The target is an RND transporter from Hyphomicrobiales, possibly a single domain of it: MTHNKFAAATLAFALLSSSAVLAQDAMVKGEVKKVDEAAKKITLKHDPIKSLGMDEGMTMVFRVQDPAMLKQVKAGDKVQFTAERGSDGIAITKIEKSK

The starting design is a helical minibinder of 63 residues: SNFPPEYQAFLRWHARMLIEAYRKGASRRALRAITEEFRKYFPEIPLRDVLAVNREAARERGA

Computed backbone of the complex, before any changes:
């Protein structure tokens, strides 16, 4: 009974580290609500991201993998982005203005 | 349950992740770590509101 607990944890790290990119063959659409360069964070109102378990659109704060990304966008911008789950949570890996 | 739709969606997502982790045998410490990480994603939501939605979802499992 207890021997299956560790299998669940092991499964999560193996499958998400590489296959998450394939599950998001298209970038996710969103709107920048806030940029916080000092905290290296961005608040996005975004469409569902089913590969990360987000079955509905929502507004949330993301860390950015590369702070330079925050210089490309500002509040009010419509964007498309990719995000990945890492050991420290979910972070934006790519972001650009839409249109 | 009177939260704006985007707010409610976030809370449902958090509750679903906790239920899934609990079903896989996550410790109470691991469940708290999940909530702590989720608070970073939406810091405007008071912790008690996050936990209240999560508690209701968890009780549907007969706890």
């Amino acid at each position: 009974m207890t021997h299956n607990k560790f299998a669940a944890a092991t499964l999560a790290f193996a499958l998400l580290s590489s296959s998450a990119v394939l599950a998001q063959d298209a970038m996710v659409k969103g709107e920048v609500k806030k940029v916080d360069e000092a905290a290296k964070k961005i608040t996005l109102k975004h469409d569902p991201i089913k590969s990360l378990g987000m079955d509905e659109g929502m507004t949330m704060v993301f860390r950015v993998q590369d702070p330079a990304m925050l210089k490309q966008v500002k509040a009010g911008d419509k964007v498309q982005f990719t995000a990945e789950r890492g050991s420290d949570g979910i972070a934006i890996t790519k972001i650009e203005k839409s249109k | 349950s009177n939260f704006p739709p985007e707010y409610q969606a976030f809370l449902r997502w958090h509750a679903r992740m906790l239920i899934e982790a609990y079903r896989k045998g996550a410790s109470r410490r691991a469940l708290r770590a999940i909530t702590e990480e989720f608070r970073k994603y939406f810091p405007e939501i008071p912790l008690r509101d996050v936990l209240a939605v999560n508690r209701e979802a968890a009780r549907e499992r007969g706890a």

The site combines target strand residues M58, T59, M60, V61, R85 and I90 with loop residues L52 to G57 and G89. It offers hydrophobic side chains, backbone groups and charges, including the acidic pair D55 and E56. All structures and binding outcomes here are computed predictions, not measurements. Each variant is compared with the parent sequence, the best design up to that point.

## Variant 1: G25E and Y41W

What happens with G25E in a loop and Y41W in helix 2? The pair is disfavored by the calculation. G25 has no stable target contact, but Y41 rests against target M60 and I90 and hydrogen bonds to the backbones of V61 and I90. The variant cannot be placed reliably, perhaps because tryptophan is too bulky, though G25E may contribute.

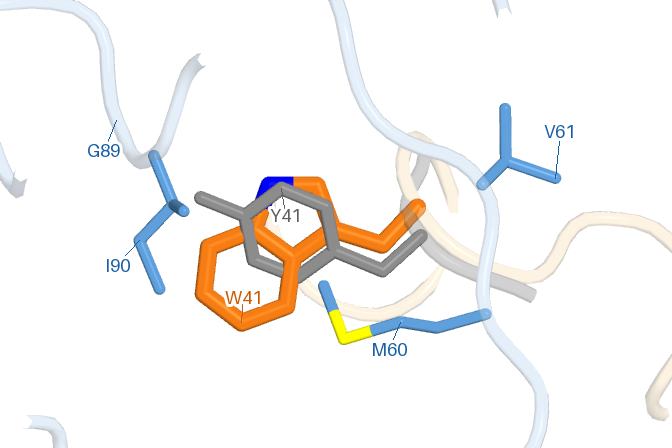
Y41W overlaid on the parent pose, with the old side chain gray, the new one orange, and target M60, V61, G89 and I90 blue. In every panel, a dashed line is a polar contact in that particular model; the text goes by what most predictions agree on, which may be fewer bonds.

## Variant 2: R16K and I34L

How do R16K in helix 1 and I34L in helix 2 fare? They give a far better predicted binder, which becomes the parent sequence. Lysine keeps arginine's salt bridge to target D55 and hydrogen bonds to the target G53 backbone, while binder W13 loses its own bond to G53. Position 34 makes no lasting contact either way, so lysine is the likelier cause, although it is not tested alone.

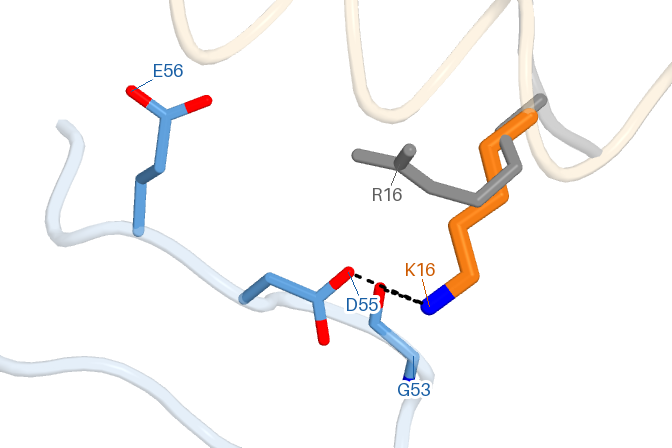
R16K beside target G53, D55 and E56.

## Variant 3: E6D, R12H and W13V

What do E6D, R12H and W13V do in helix 1? They are predicted to be strongly deleterious. In the parent, E6 and R12 form salt bridges with target K45 and E56, while W13 hydrogen bonds to the target L52 backbone and lies across G53, M54, M58, M60 and I90. With all three replaced, no dependable binding mode emerges.

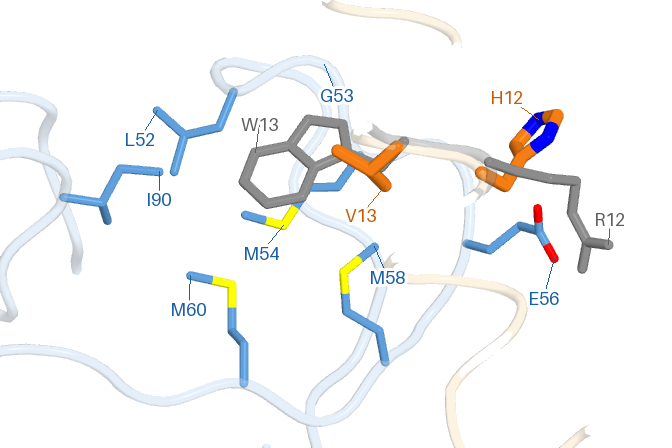
W13V and R12H overlaid on the parent pose, near target L52, M54, E56, M58 and I90.

## Variant 4: E6Y and K24R

Do E6Y and K24R, at opposite ends of helix 1, help or hurt? The calculation favors them, and both are carried forward. Tyrosine gives up the salt bridge to target K45 without finding a new partner, and position 24 has no stable contact before or after. The contacts do not explain this gain.

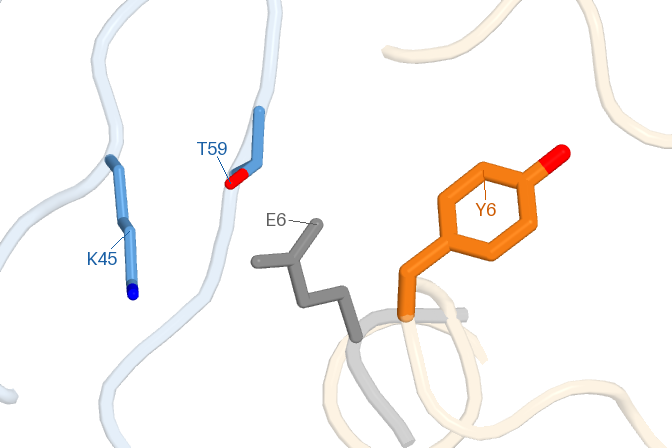
E6Y with target K45 and T59.

## Variant 5: F42Q

What is the effect of F42Q, in the loop after helix 2? The variant is a poorer predicted binder. Phenylalanine leans against target T59, whereas glutamine hydrogen bonds to that residue's backbone. The new bond apparently does not repay the loss of the ring's nonpolar contact.

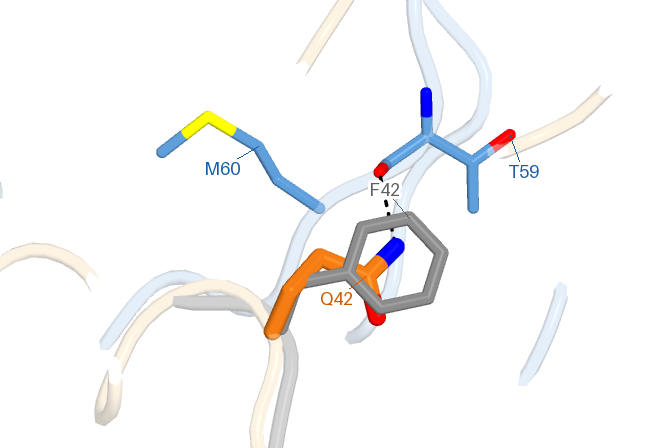
F42Q next to target T59 and M60.

## Variant 6: W13E, E37D and Y41K

How does the design respond to W13E, E37D and Y41K? The combination is strongly disfavored, and its position on the target becomes uncertain. Two rings that covered target M60 and I90 give way to charges, which are probably costly to bury. E37D also shortens the helix 2 side chain that formed a salt bridge with target R85.

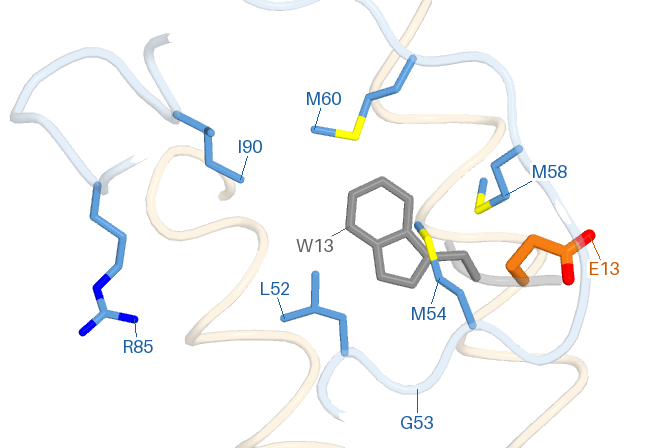
W13E among target L52, M54, M58, M60 and I90.

## Variant 7: K16R, M17R and F42W

What about K16R and M17R in helix 1, with F42W in the loop? This is a far poorer predicted binder, with no trustworthy placement. In the parent, K16 engages target G53 and D55, M17 grazes target L52 and G53, and F42 meets target T59. All three replacements are larger, so crowding is plausible, but none can be singled out.

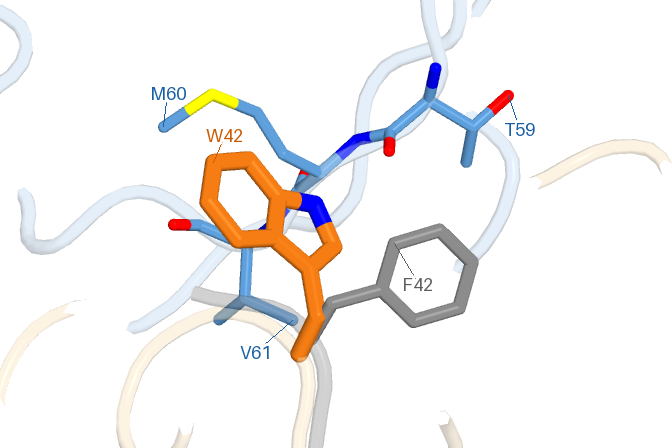
F42W overlaid on the parent pose, beside target T59, M60 and V61.

## Variant 8: F10P

What does F10P do early in helix 1? It is predicted to be beneficial and joins the parent sequence. Phenylalanine touched target M58 and M60, while proline touches only M58, and the binder shifts. Binder F42 takes over contact with target M58 and M60 from W13, and binder P43 reaches target V61. Proline is often tolerated near the start of a helix, and its smaller size may let the loop settle closer.

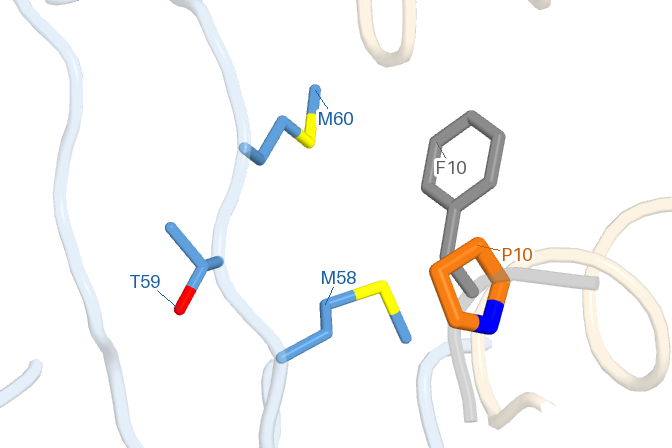
F10P with target M58, T59 and M60.

## Variant 9: K40E

How does the charge reversal K40E in helix 2 fare? It is predicted to be roughly neutral and is not kept. Lysine only brushes target V61, while glutamate forms a salt bridge with target R63. The cost of stripping water from the charges may cancel their attraction.

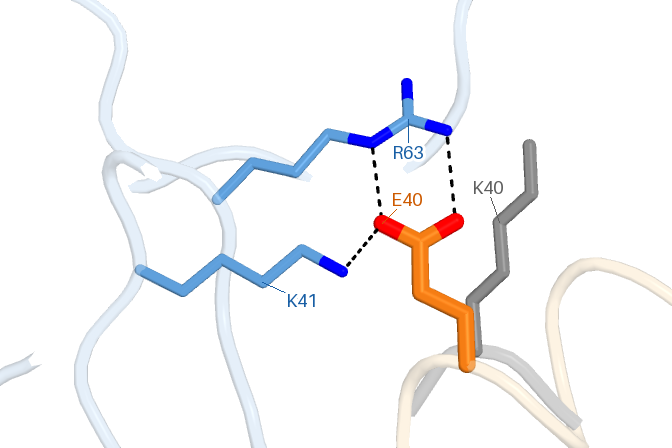
Binder K40E near target K41 and R63.

## Variant 10: R12K, M17A and P43W

What follows from R12K, M17A and P43W together? The calculation strongly disfavors them. K12 preserves the salt bridge to target E56, but A17 loses a light touch on target L52 and G53, and W43 loses proline's contact with target V61. Binder Y41's backbone bond to V61 and F42's contact with target T59 also disappear, suggesting a disturbed loop.

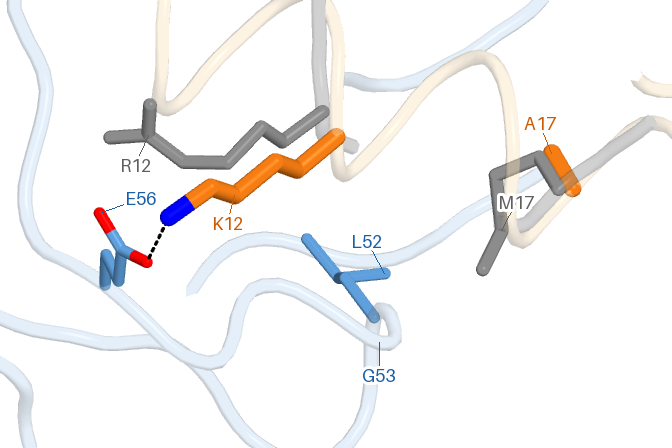
R12K and M17A facing target L52, G53 and E56.

## Variant 11: E37Q

What happens when E37Q removes a charge from helix 2? Predicted binding is essentially unchanged, and the parent sequence stays. The salt bridge to target R85 gives way to glancing contacts with R85, S87, D88 and G89, so that bridge seems to contribute little.

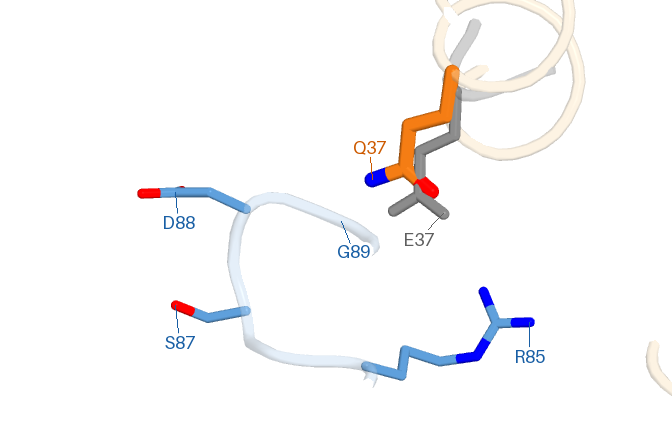
E37Q alongside target R85, S87, D88 and G89.

## Variant 12: W13K

How does W13K fare on its own? It makes a much poorer predicted binder. Tryptophan bonded to the target L52 backbone and covered G53, M54 and I90, whereas lysine merely skims G53 and M58. Binder K16 also loses its bonds to target G53 and D55, and F42 leaves target T59. The indole ring appears to hold other contacts in place.

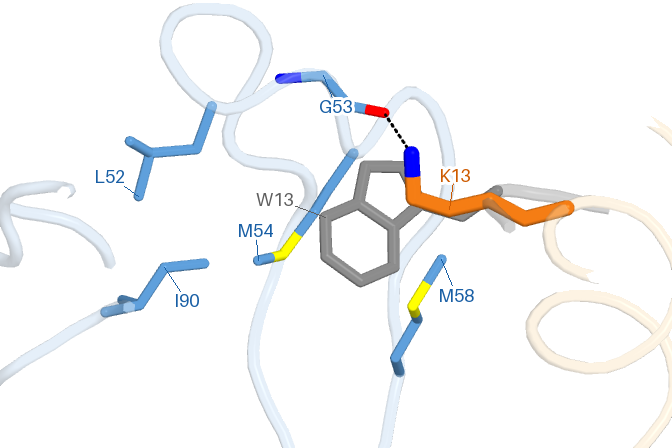
W13K with target L52, G53, M54, M58 and I90.

## Variant 13: A9Y and Y41E

What comes of pairing A9Y in helix 1 with Y41E? The pair is predicted to be highly deleterious, and no reliable complex results. A ring replaces the alanine that sat against target E56, and a charge replaces the ring on target M60 and I90. Crowding, charge burial or both could be responsible.

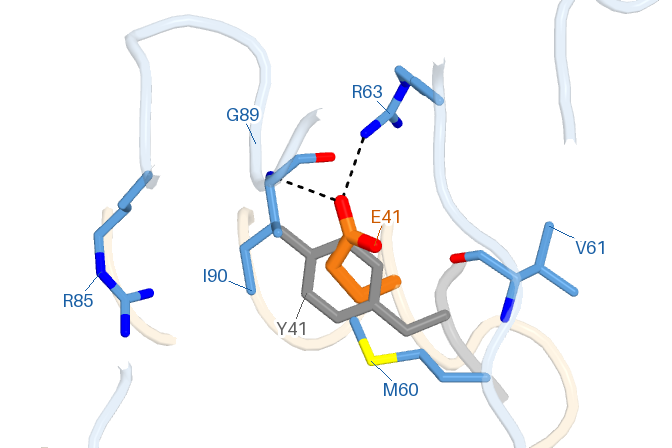
Y41E near target M60, V61, R63, R85 and I90.

## Variant 14: Y41L

How does leucine compare with tyrosine in Y41L? The substitution is disfavored by the calculation. Leucine retains contact with target M60 and I90 and the backbone bond to V61, but cannot make tyrosine's hydrogen bond to the I90 backbone. Binder E37 bonds to that backbone instead, apparently without making up for the missing hydroxyl and ring.

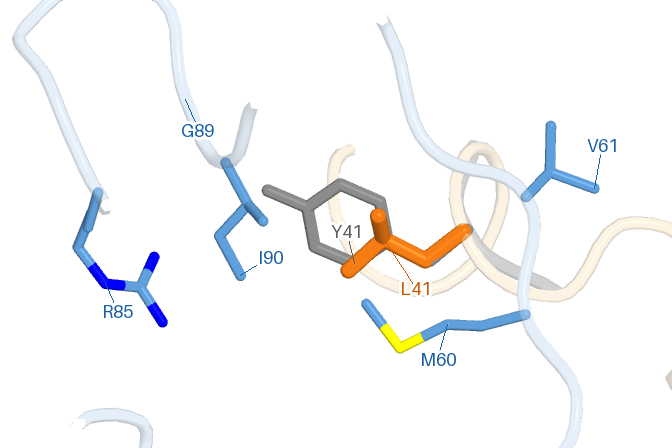
Y41L beside target M60, V61 and I90.

## Variant 15: A9P and F42N

Where do A9P and F42N leave the design? It is a far poorer predicted binder. P9 keeps alanine's contact with target E56 and adds M58, and binder W13 regains target M60. However, N42 only brushes target T59 and M60, where phenylalanine pressed against M58, T59 and M60. That loss echoes F42Q, although a second consecutive proline could also strain helix 1.

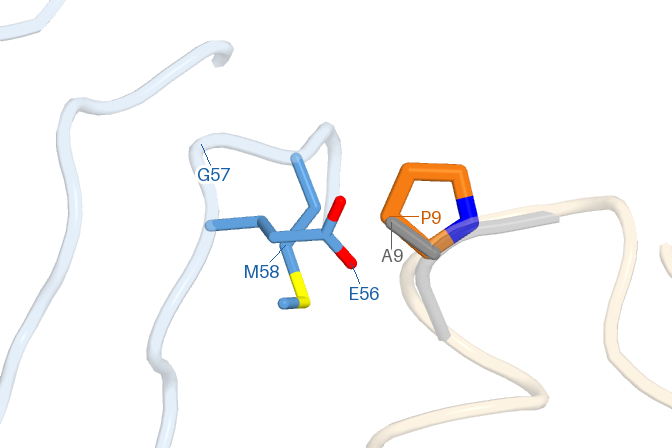
A9P next to target E56, G57 and M58.

## Variant 16: W13V and M17L

What do the hydrophobic exchanges W13V and M17L bring? They are strongly disfavored, leaving the binder's placement unresolved. M17 had only marginal contact with target L52 and G53, so W13V is the likelier cause. Valine has no side chain donor for the target L52 backbone and is probably too small to span M54 and I90.

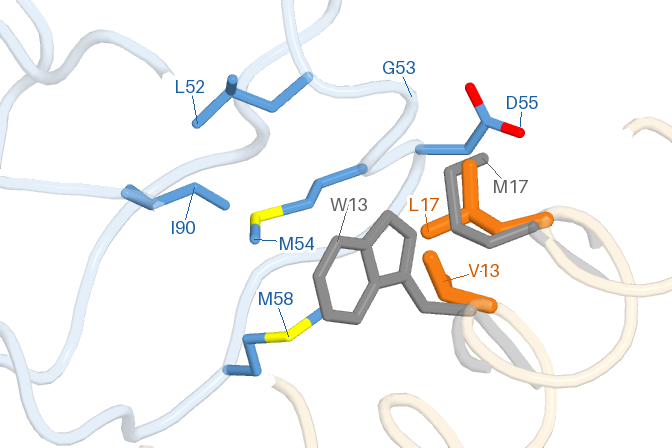
W13V and M17L overlaid on the parent pose, near target L52, G53, M54 and I90.

## Variant 17: E37S and Y41L

What if E37S accompanies Y41L? The predicted effect is strongly deleterious. L41 again lacks the hydrogen bond to target I90, S37 loses the bridge to target R85, and binder W13 slips off I90. The drop is larger than with Y41L alone, perhaps because serine cannot reach the I90 backbone as E37 did in that variant.

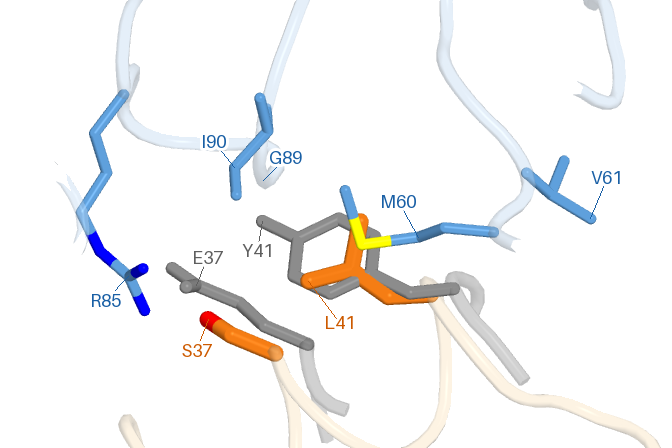
Y41L and E37S with target M60, V61, R85 and I90.

## Variant 18: A9I and Y41W

How do A9I and Y41W behave together? The calculation disfavors them heavily and finds no convincing arrangement. Both add bulk, one where alanine met target E56 and the other where tyrosine met target M60 and I90. Both variants carrying Y41W lose a defined pose, which casts suspicion on tryptophan without isolating it.

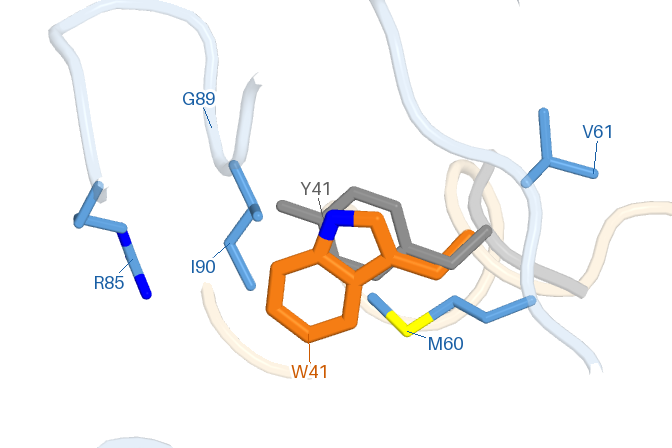
Y41W among target M60, V61, R85, G89 and I90.

## Variant 19: Y6E, K40L and R61M

What is the result of Y6E, K40L and R61M, one in each helix? This is a better predicted binder, and all three are kept. Positions 6 and 61 have no stable target contact before or after, and L40 grazes target V61 much as lysine did. The contacts leave the improvement unexplained.

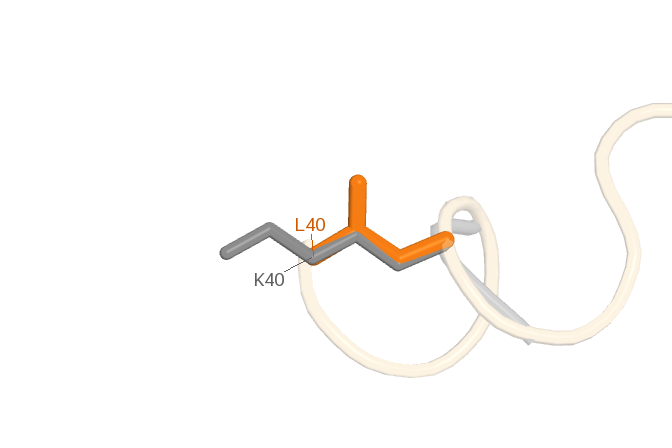
K40L, with no target residue close enough to be drawn.

## The resulting design

Variant 19 is the best design overall: SNFPPEYQAPLRWHAKMLIEAYRRGASRRALRALTEEFRLYFPEIPLRDVLAVNREAAREMGA

It carries F10P, R16K, K24R, I34L, K40L and R61M, with position 6 back at glutamate. It is a far better predicted binder than the start, and its interface is modelled with confidence.

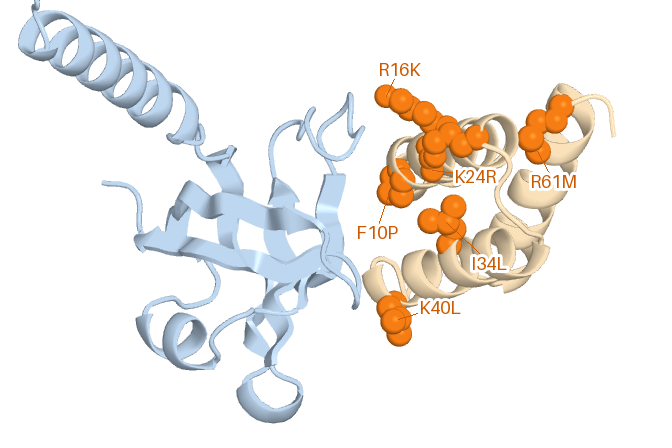
The final complex, with the target pale blue, the binder pale orange and side chains that differ from the start as orange spheres.

## What this target wants from a binder

The predictions favor two aromatic anchors that combine nonpolar contact with hydrogen bonds to the target backbone. Binder W13 covers target G53, M54 and I90 and bonds to L52. Binder Y41 covers target M60 and I90 and bonds to V61 and I90. Every variant replacing either is disfavored, whether the newcomer is charged or hydrophobic.

Along the target strand, the predictions favor phenylalanine at binder position 42, against M58 and M60, and a compact proline at position 10, against M58. Binder A9 meets target E56 and P43 meets target V61, though neither is varied alone. At the target's acidic loop, the preferred design places basic side chains, with K16 reaching D55 and the G53 backbone and R12 pairing with E56. Salt bridges from helix 2 seem less important, since adding one at position 40 or removing one at position 37 changes little in predicted binding.

The calculations argue against charges or smaller side chains at positions 13 and 41 and against polar amides at position 42. More tentatively, because the evidence comes from combined substitutions, they also discourage extra bulk at positions 9, 41, 42 and 43.